Client: The target is a DUF1670 domain-containing protein, a domain of unknown function from the Methanomicrobiales, an order of methane-producing archaea. The sequence may be one domain of a longer protein. The binder is a nanobody, and residues are counted straight along each chain as shown.
Target sequence: MHATLATTLRNRYSAGLPQARTTIYAGSPVNYRSFPMIMTPPIKEDQLAEILLRSDGVLTRARMINASLRLLGINCSELDTLAGAGSVQLASVQEMSRSKNRSDLRTALTRFRMTVMTLRDAYRDILVREDLPGETAQGVLSVAQSLDVTAVKAAIA
Starting nanobody: QVQLVESGGGLVQAGDSLRLSCAASGRISSNDAMGWFRQALGKEREFVAVIYIGSDVTYYTDSVKGRFTISRDNAKNTVYLQMNSLKPEDTAVYYCARSGSRRLRSGIYSSSYDYWGQGTQVTVSS

Co-folded model of the target and the binder:
């Protein structure tokens, strides 16, 4: 899944996107940069591939930490739903990468970013509410930090 | 500043449908969650459903999965709870809730929500 998804997207994204002239080059106007991050410049091919690979890995780790939390008796139903939604939305990002309409791709990325942020915050809530063993607490914190990085990268892509 | 007003409750028979509405008077941010909770007589308030506004992700308590659908009208500050195949066990006062400007925590806990409506009674007879 992981490698196949990234390879497929890179191929289709390259084939379906206009040349570099649709990419906002370094030094974009201040107004563009001061506009909300949701209105970012066109996404470069290598940045999108990196986001897809990293995001899939983080969601896999999230599902693994959920298994550990379940062994401790913690209800992970909401966390599982958010992680699953993240995977579906990531697949939508891949599908929208074939679109010439960058608004569709940006919308898919925004939904994904918001899901990742919600999942991050749900893990942080568990760290506050639950008295976790040290190793499990470290795992939850690590996943939350990785989700935070993922959200930042999805916002600038 | 945020006001939430529920409507659409009533008395129905088992198997019937109802649609609850929650009109918000203030702006709803993409960082917000909107939830439905219910409280039956003599019981604690319990989570029913949540929609995370920016992601459109929804989540439901097990007893209503497949029967209830939470949705939002993007053109309005209104959230809906479509309740199908109603059972007597669904009888309760239903509350709409909204997370504030705070970072959202888990959406299944009432403590994650800063704003609450007054509630609307749903009664399902046999």
What does the binding site look like?

Consultant: It is a helical surface with mixed chemistry. Glu78, Asp121 and Asp125 are acidic, while Arg111 and Arg129 are basic. Between them lie greasy residues such as Leu82, Ala85, Met114 and Ala122, and small polar ones such as Ser77, Thr81, Thr115 and Thr118. The nanobody meets it mostly through its second and third binding loops, CDR2 and CDR3. In the starting model, CDR2's Asp56 forms a salt bridge with target Arg111, and CDR3's Arg105 forms one with target Asp125.

Client: How firm is all this?

Consultant: Structures and changes in binding alike are computed, not measured. Whether any of these designs binds in reality is unknown.

Client: The first trial is S30Y + Y59K. What do those positions do beforehand?

Consultant: Ser30, in CDR1, only grazes target Met114. Tyr59, in CDR2, hydrogen-bonds to target Ser77 and packs against Ser77, Glu78 and Thr81. With both mutations, predicted binding is sharply reduced, so the starting design remains the current lead. The model no longer gives a trustworthy placement. Lys59 lacks the aromatic ring that covered those three residues, which may matter, but the trial cannot separate the two mutations.

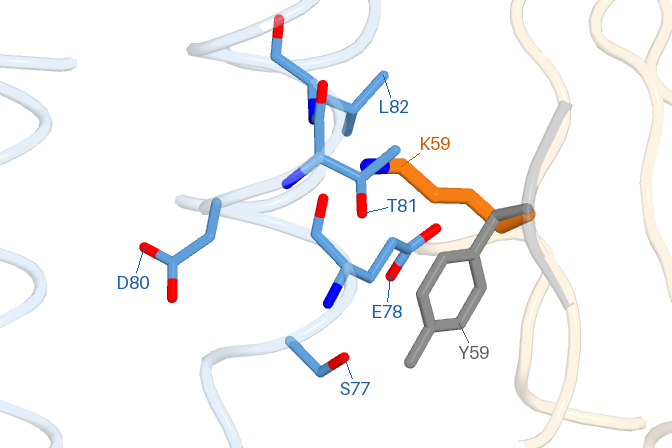
Y59K, with the variant laid onto the earlier design's pose, near target residues Ser77, Glu78 and Thr81; old side chain gray, new one orange, target blue. Only one of the repeated predictions is pictured each time, with dashes for its possible hydrogen bonds; the discussion ignores those that don't recur across predictions.

Client: Next is Y109R, in CDR3.

Consultant: Tyr109 packs against target Arg129. The mutation is predicted to diminish binding severely, and the lead stays as it was. No reliable contacts can be read for Arg109. A likely reason is charge: the new arginine would face another arginine.

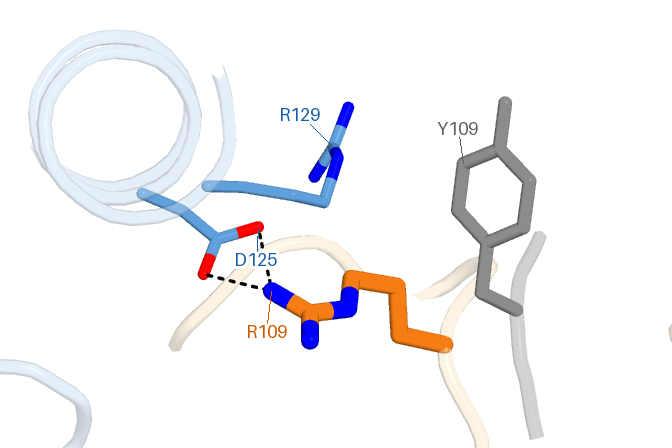
Y109R beside target residues Asp125 and Arg129.

Client: Then L104P + G107D, both in CDR3.

Consultant: Leu104 makes only slight contact with target Thr118 and Asp121. Gly107 matters more visibly, as its backbone hydrogen-bonds to target Glu78. Together the mutations leave predicted binding far lower, and neither is kept. The binding pose becomes uncertain. Asp107 would put a negative charge near Glu78, which is also negative, so repulsion may contribute. The share owed to Pro104 is unknown.

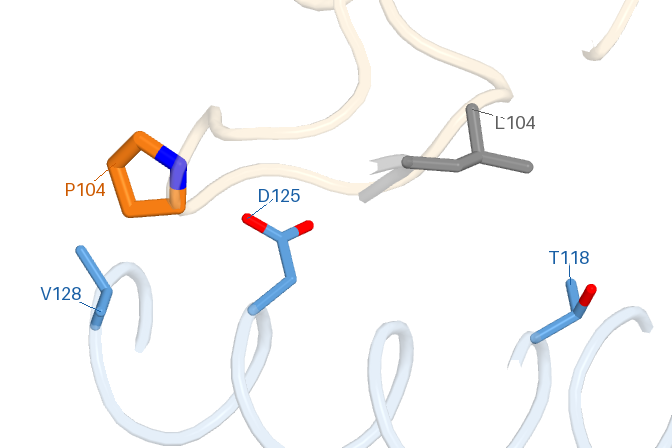
L104P, with the variant laid onto the earlier design's pose, near target residues Thr118, Asp125 and Val128.

Client: What about Y52V, in CDR2?

Consultant: Tyr52 does two jobs: it hydrogen-bonds to target Glu78 and packs against Leu82 and Thr118. Predicted binding is greatly reduced with valine, so Tyr52 stays. The model finds no dependable arrangement for the variant. Valine is smaller and has no polar group on its side chain, so it probably cannot replace either the hydrogen bond or the full packing.

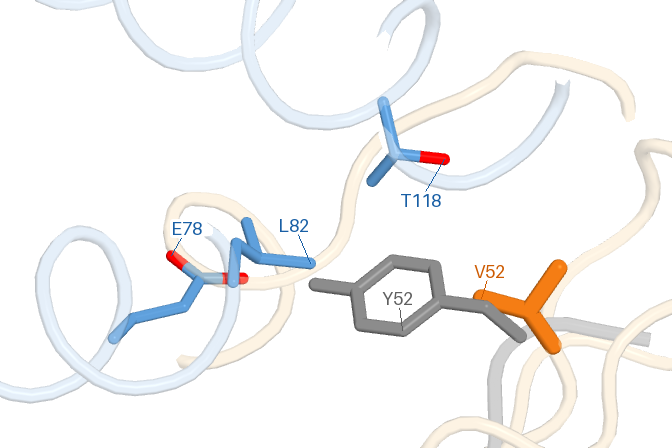
Y52V, with the variant laid onto the earlier design's pose, near target residues Glu78, Leu82 and Thr118.

Client: S55D is the next trial. Ser55 is also in CDR2, and Arg111 is not far away.

Consultant: Ser55 packs against target Met114 and Thr115, and its backbone hydrogen-bonds to Gln89. Despite the nearby arginine, S55D is predicted to diminish binding by a large margin. The current lead is unchanged, and the variant's contacts cannot be trusted. Perhaps a charged group sits poorly against Met114 and Thr115, and Arg111 does not make up for it.

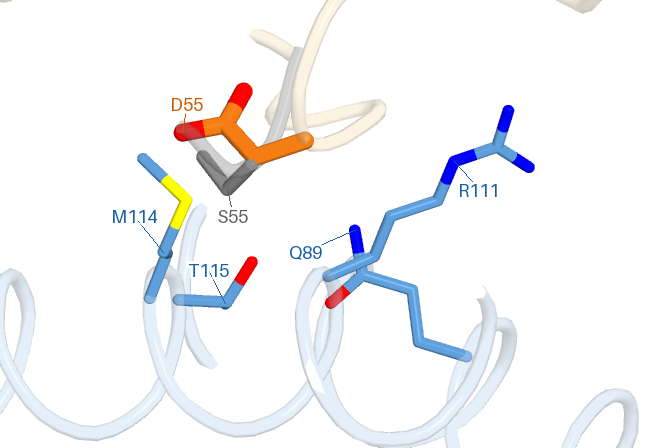
S55D near target residues Gln89, Arg111, Met114 and Thr115.

Client: Back to position 104, now with L104F alone.

Consultant: Leu104 still has only its slight contact with target Thr118 and Asp121. This time predicted binding is greatly improved, and Phe104 is carried forward into the new lead. Yet Phe104 itself makes only a light contact with Asp121. The listed contacts do not account for so large a gain.

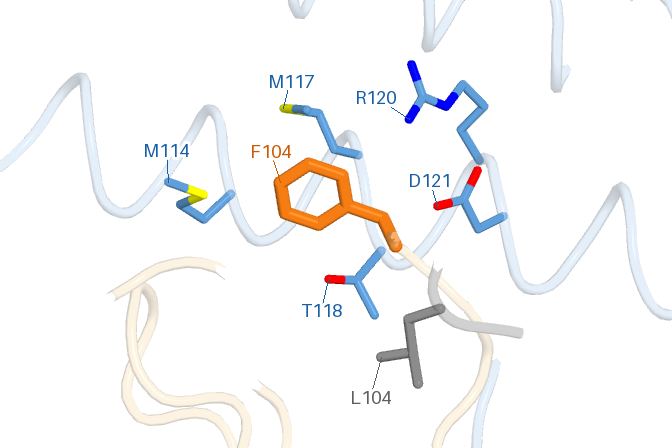
L104F near target residues Met114, Thr118 and Asp121.

Client: Now S55R, on that new lead.

Consultant: Ser55 has the same role as before: packing on target Met114 and Thr115, with a backbone hydrogen bond to Gln89. Arginine is predicted to cut binding heavily, and the lead keeps serine. The modelled placement is again unreliable. Arginine is both long and charged, and either property could be a poor match for the spot that serine fills.

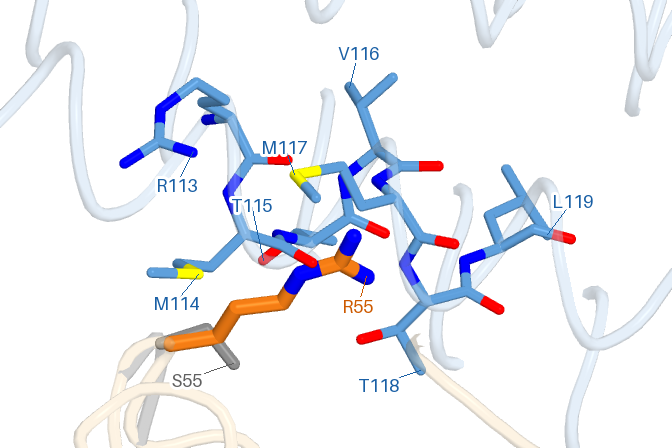
S55R, with the variant laid onto the earlier design's pose, near target residues Met114, Thr115 and Thr118.

Client: The next trial is G54Q + S106K, one mutation in CDR2 and one in CDR3.

Consultant: Gly54 lies lightly against target Arg111 and Met114. Ser106 is busier: it hydrogen-bonds to Glu78, packs against Ala122 and Asp125, and makes a backbone hydrogen bond to Asp125. Predicted binding falls steeply with the pair, and both mutations are dropped. No clear interface emerges. Lysine's charge should suit these acidic neighbors, so charge does not explain the loss. Bulk might, since both new side chains are much larger, but the two effects are not separated.

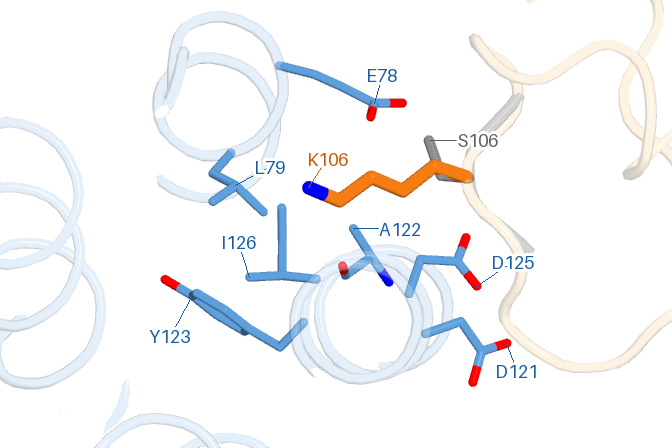
S106K, with the variant laid onto the earlier design's pose, near target residues Glu78, Ala122 and Asp125.

Client: I108V looks gentler.

Consultant: Ile108, in CDR3, packs against target Glu78. Even so, predicted binding is plainly reduced, though not as drastically as in the previous trial, and isoleucine remains in the lead. Val108 still packs against Glu78, so the contact list shows no difference. Valine is slightly smaller, and a little lost packing is a possible reason.

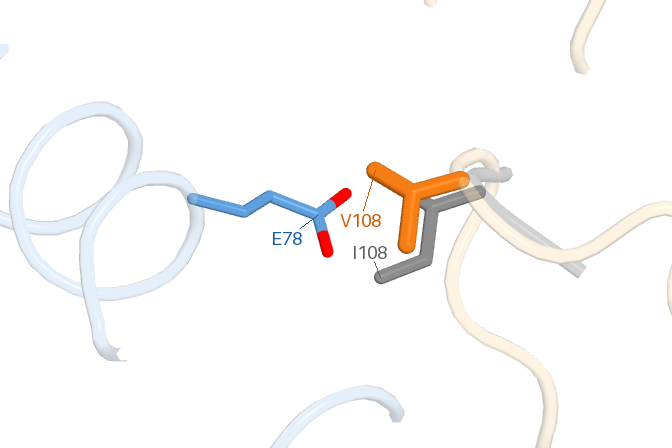
I108V beside target residue Glu78.

Client: Position 55 again: S55A.

Consultant: Ser55 packs on target Met114 and Thr115, while its backbone bonds to Gln89. Predicted binding is improved with alanine, and Ala55 joins Phe104 in the current lead. All of those contacts remain, and the neighboring Asp56 now also packs against Arg111. The serine's hydroxyl was apparently not needed; a small, uncharged side chain seems to suit this place.

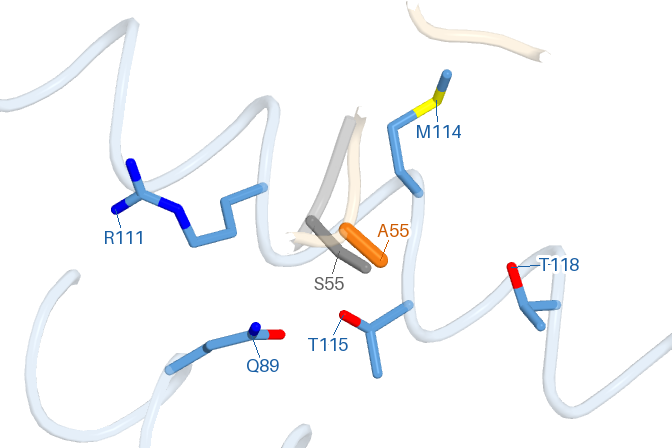
S55A near target residues Gln89, Arg111, Met114 and Thr115.

Client: What does Y109G do to this lead?

Consultant: Tyr109 now packs against both Asp125 and Arg129 of the target. Removing its side chain is predicted to diminish binding clearly, so the tyrosine is retained. Gly109 has no lasting contact with the target. Elsewhere, the hydrogen bond from framework residue Lys65 to Ser77 disappears, while Gly107 gains a backbone hydrogen bond to Glu78. The simplest inference is that the lost tyrosine packing outweighs that gain.

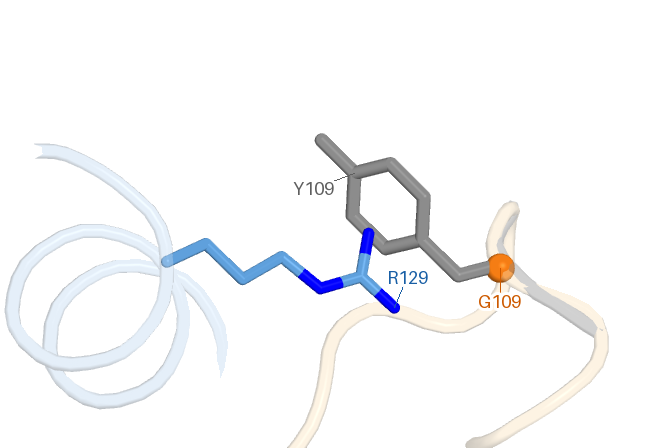
Y109G beside target residue Arg129, with the old binder laid onto the new pose.

Client: Next, S30M + S111E.

Consultant: Ser30 grazes target Met114, and Ser111, in CDR3, hydrogen-bonds to Arg129. The pair is predicted to boost binding, and both mutations enter the current lead. Met30 lightly touches Thr110 as well as Met114. Glu111 forms a salt bridge with Arg129, pairing opposite charges. That is an appealing explanation, but the mutations came together, so neither can claim the gain.

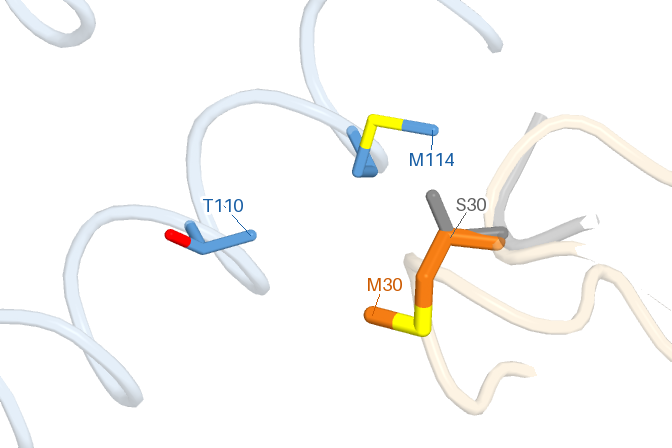
S30M near target residues Thr110 and Met114.

Client: Would a larger aromatic work at position 59, as in Y59W?

Consultant: Tyr59 combines a hydrogen bond to target Ser77 with packing on Ser77, Glu78 and Thr81. With tryptophan, predicted binding drops a long way, and the lead keeps Tyr59. Trp59 still packs on all three residues but loses the hydrogen bond. Lys65 also loses its bond to Ser77, and Val57 its packing on Ala85. Aromatic surface alone therefore seems insufficient; the polar contact probably matters too.

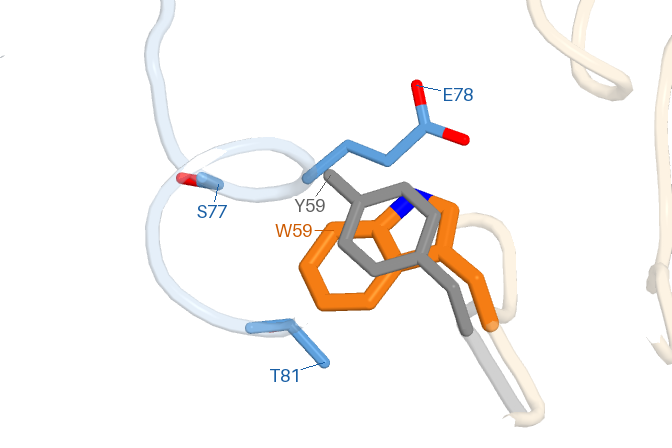
Y59W near target residues Ser77, Glu78 and Thr81.

Client: And G54D + Y109K?

Consultant: Gly54 rests lightly near target Arg111 and Met114, and Tyr109 packs on Asp125 and Arg129. This combination leaves predicted binding much reduced, and neither mutation is adopted. The model offers no credible pose. Lys109 would bring positive charge close to Arg129, a plausible problem, although Asp54 may also be at fault.

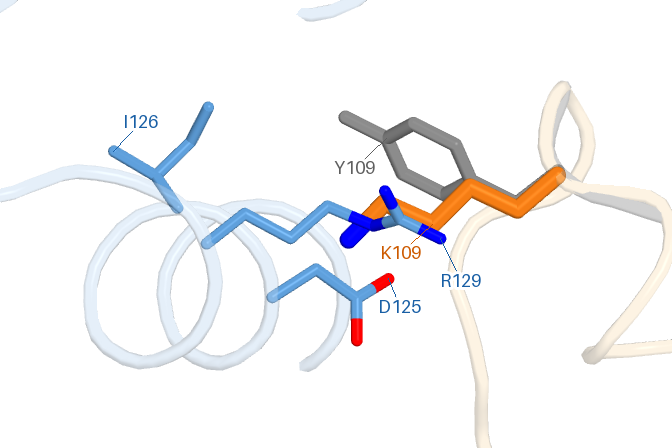
Y109K, with the variant laid onto the earlier design's pose, near target residues Asp125, Ile126 and Arg129.

Client: F104L puts the original residue back into the current lead.

Consultant: In this lead, Phe104 has just a light contact with target Asp125. Predicted binding is essentially unchanged by the switch, so the lead keeps phenylalanine. Leu104 packs on Asp125, Val128 and Arg129, but the salt bridge between Glu111 and Arg129 is lost. Those changes may offset each other. Phenylalanine's earlier advantage thus seems to depend on the rest of the design.

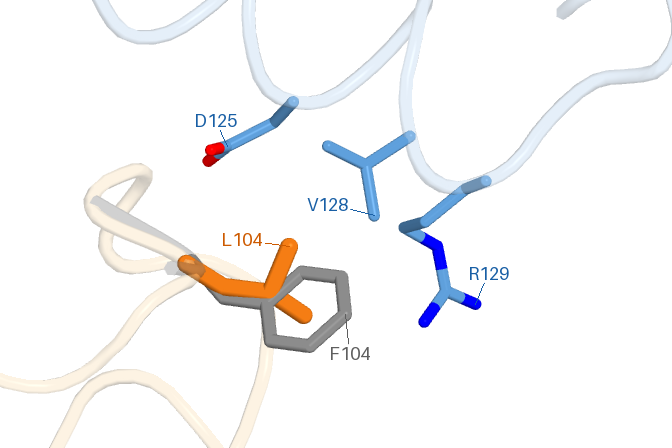
F104L near target residues Asp125, Val128 and Arg129, with the old binder laid onto the new pose.

Client: Which design is the overall best?

Consultant: The one carrying L104F + S55A + S30M + S111E. Its predicted binding is far better than the starting design's, and its modelled interface is confident.
Final nanobody: QVQLVESGGGLVQAGDSLRLSCAASGRISMNDAMGWFRQALGKEREFVAVIYIGADVTYYTDSVKGRFTISRDNAKNTVYLQMNSLKPEDTAVYYCARSGSRRFRSGIYSESYDYWGQGTQVTVSS

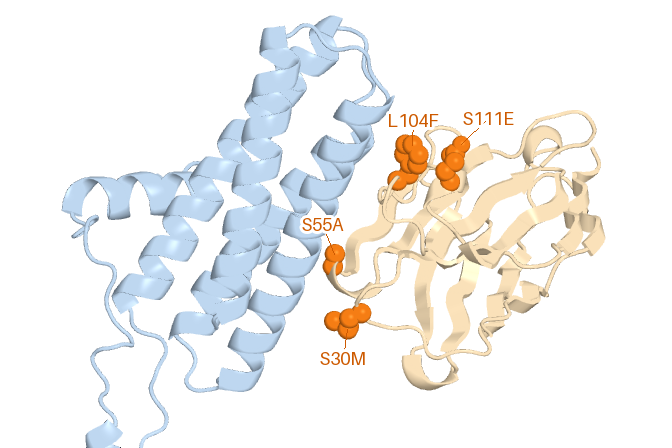
The whole final complex, with the target pale blue, the binder pale orange and the side chains that differ from the start shown as orange spheres.

Client: What, then, does this target want from a binder?

Consultant: The predictions favor tyrosines at 52 and 59, where an aromatic ring and a polar group work together: Tyr52 on Glu78, Leu82 and Thr118, and Tyr59 on Ser77, Glu78 and Thr81. Position 55 favors a small, uncharged residue against Met114 and Thr115; both charged replacements fare badly. Asp56 keeps its salt bridge with Arg111 throughout the lead designs, though no trial tests it.

In CDR3, Tyr109 is favored for packing near Arg129. Glycine does worse there, as does arginine, and lysine fails in a combined trial. Isoleucine is preferred over valine at 108. Glutamate at 111 is promising opposite Arg129, but its benefit is not isolated from that of Met30. Position 104 accepts leucine or phenylalanine in the final setting.

Avoid adding positive charge beside Arg129 or trimming the side chains that pack on the helices. Be cautious with bulk or charge at Gly54, Ser106 and Gly107: the trials there all went poorly, but always with a second mutation.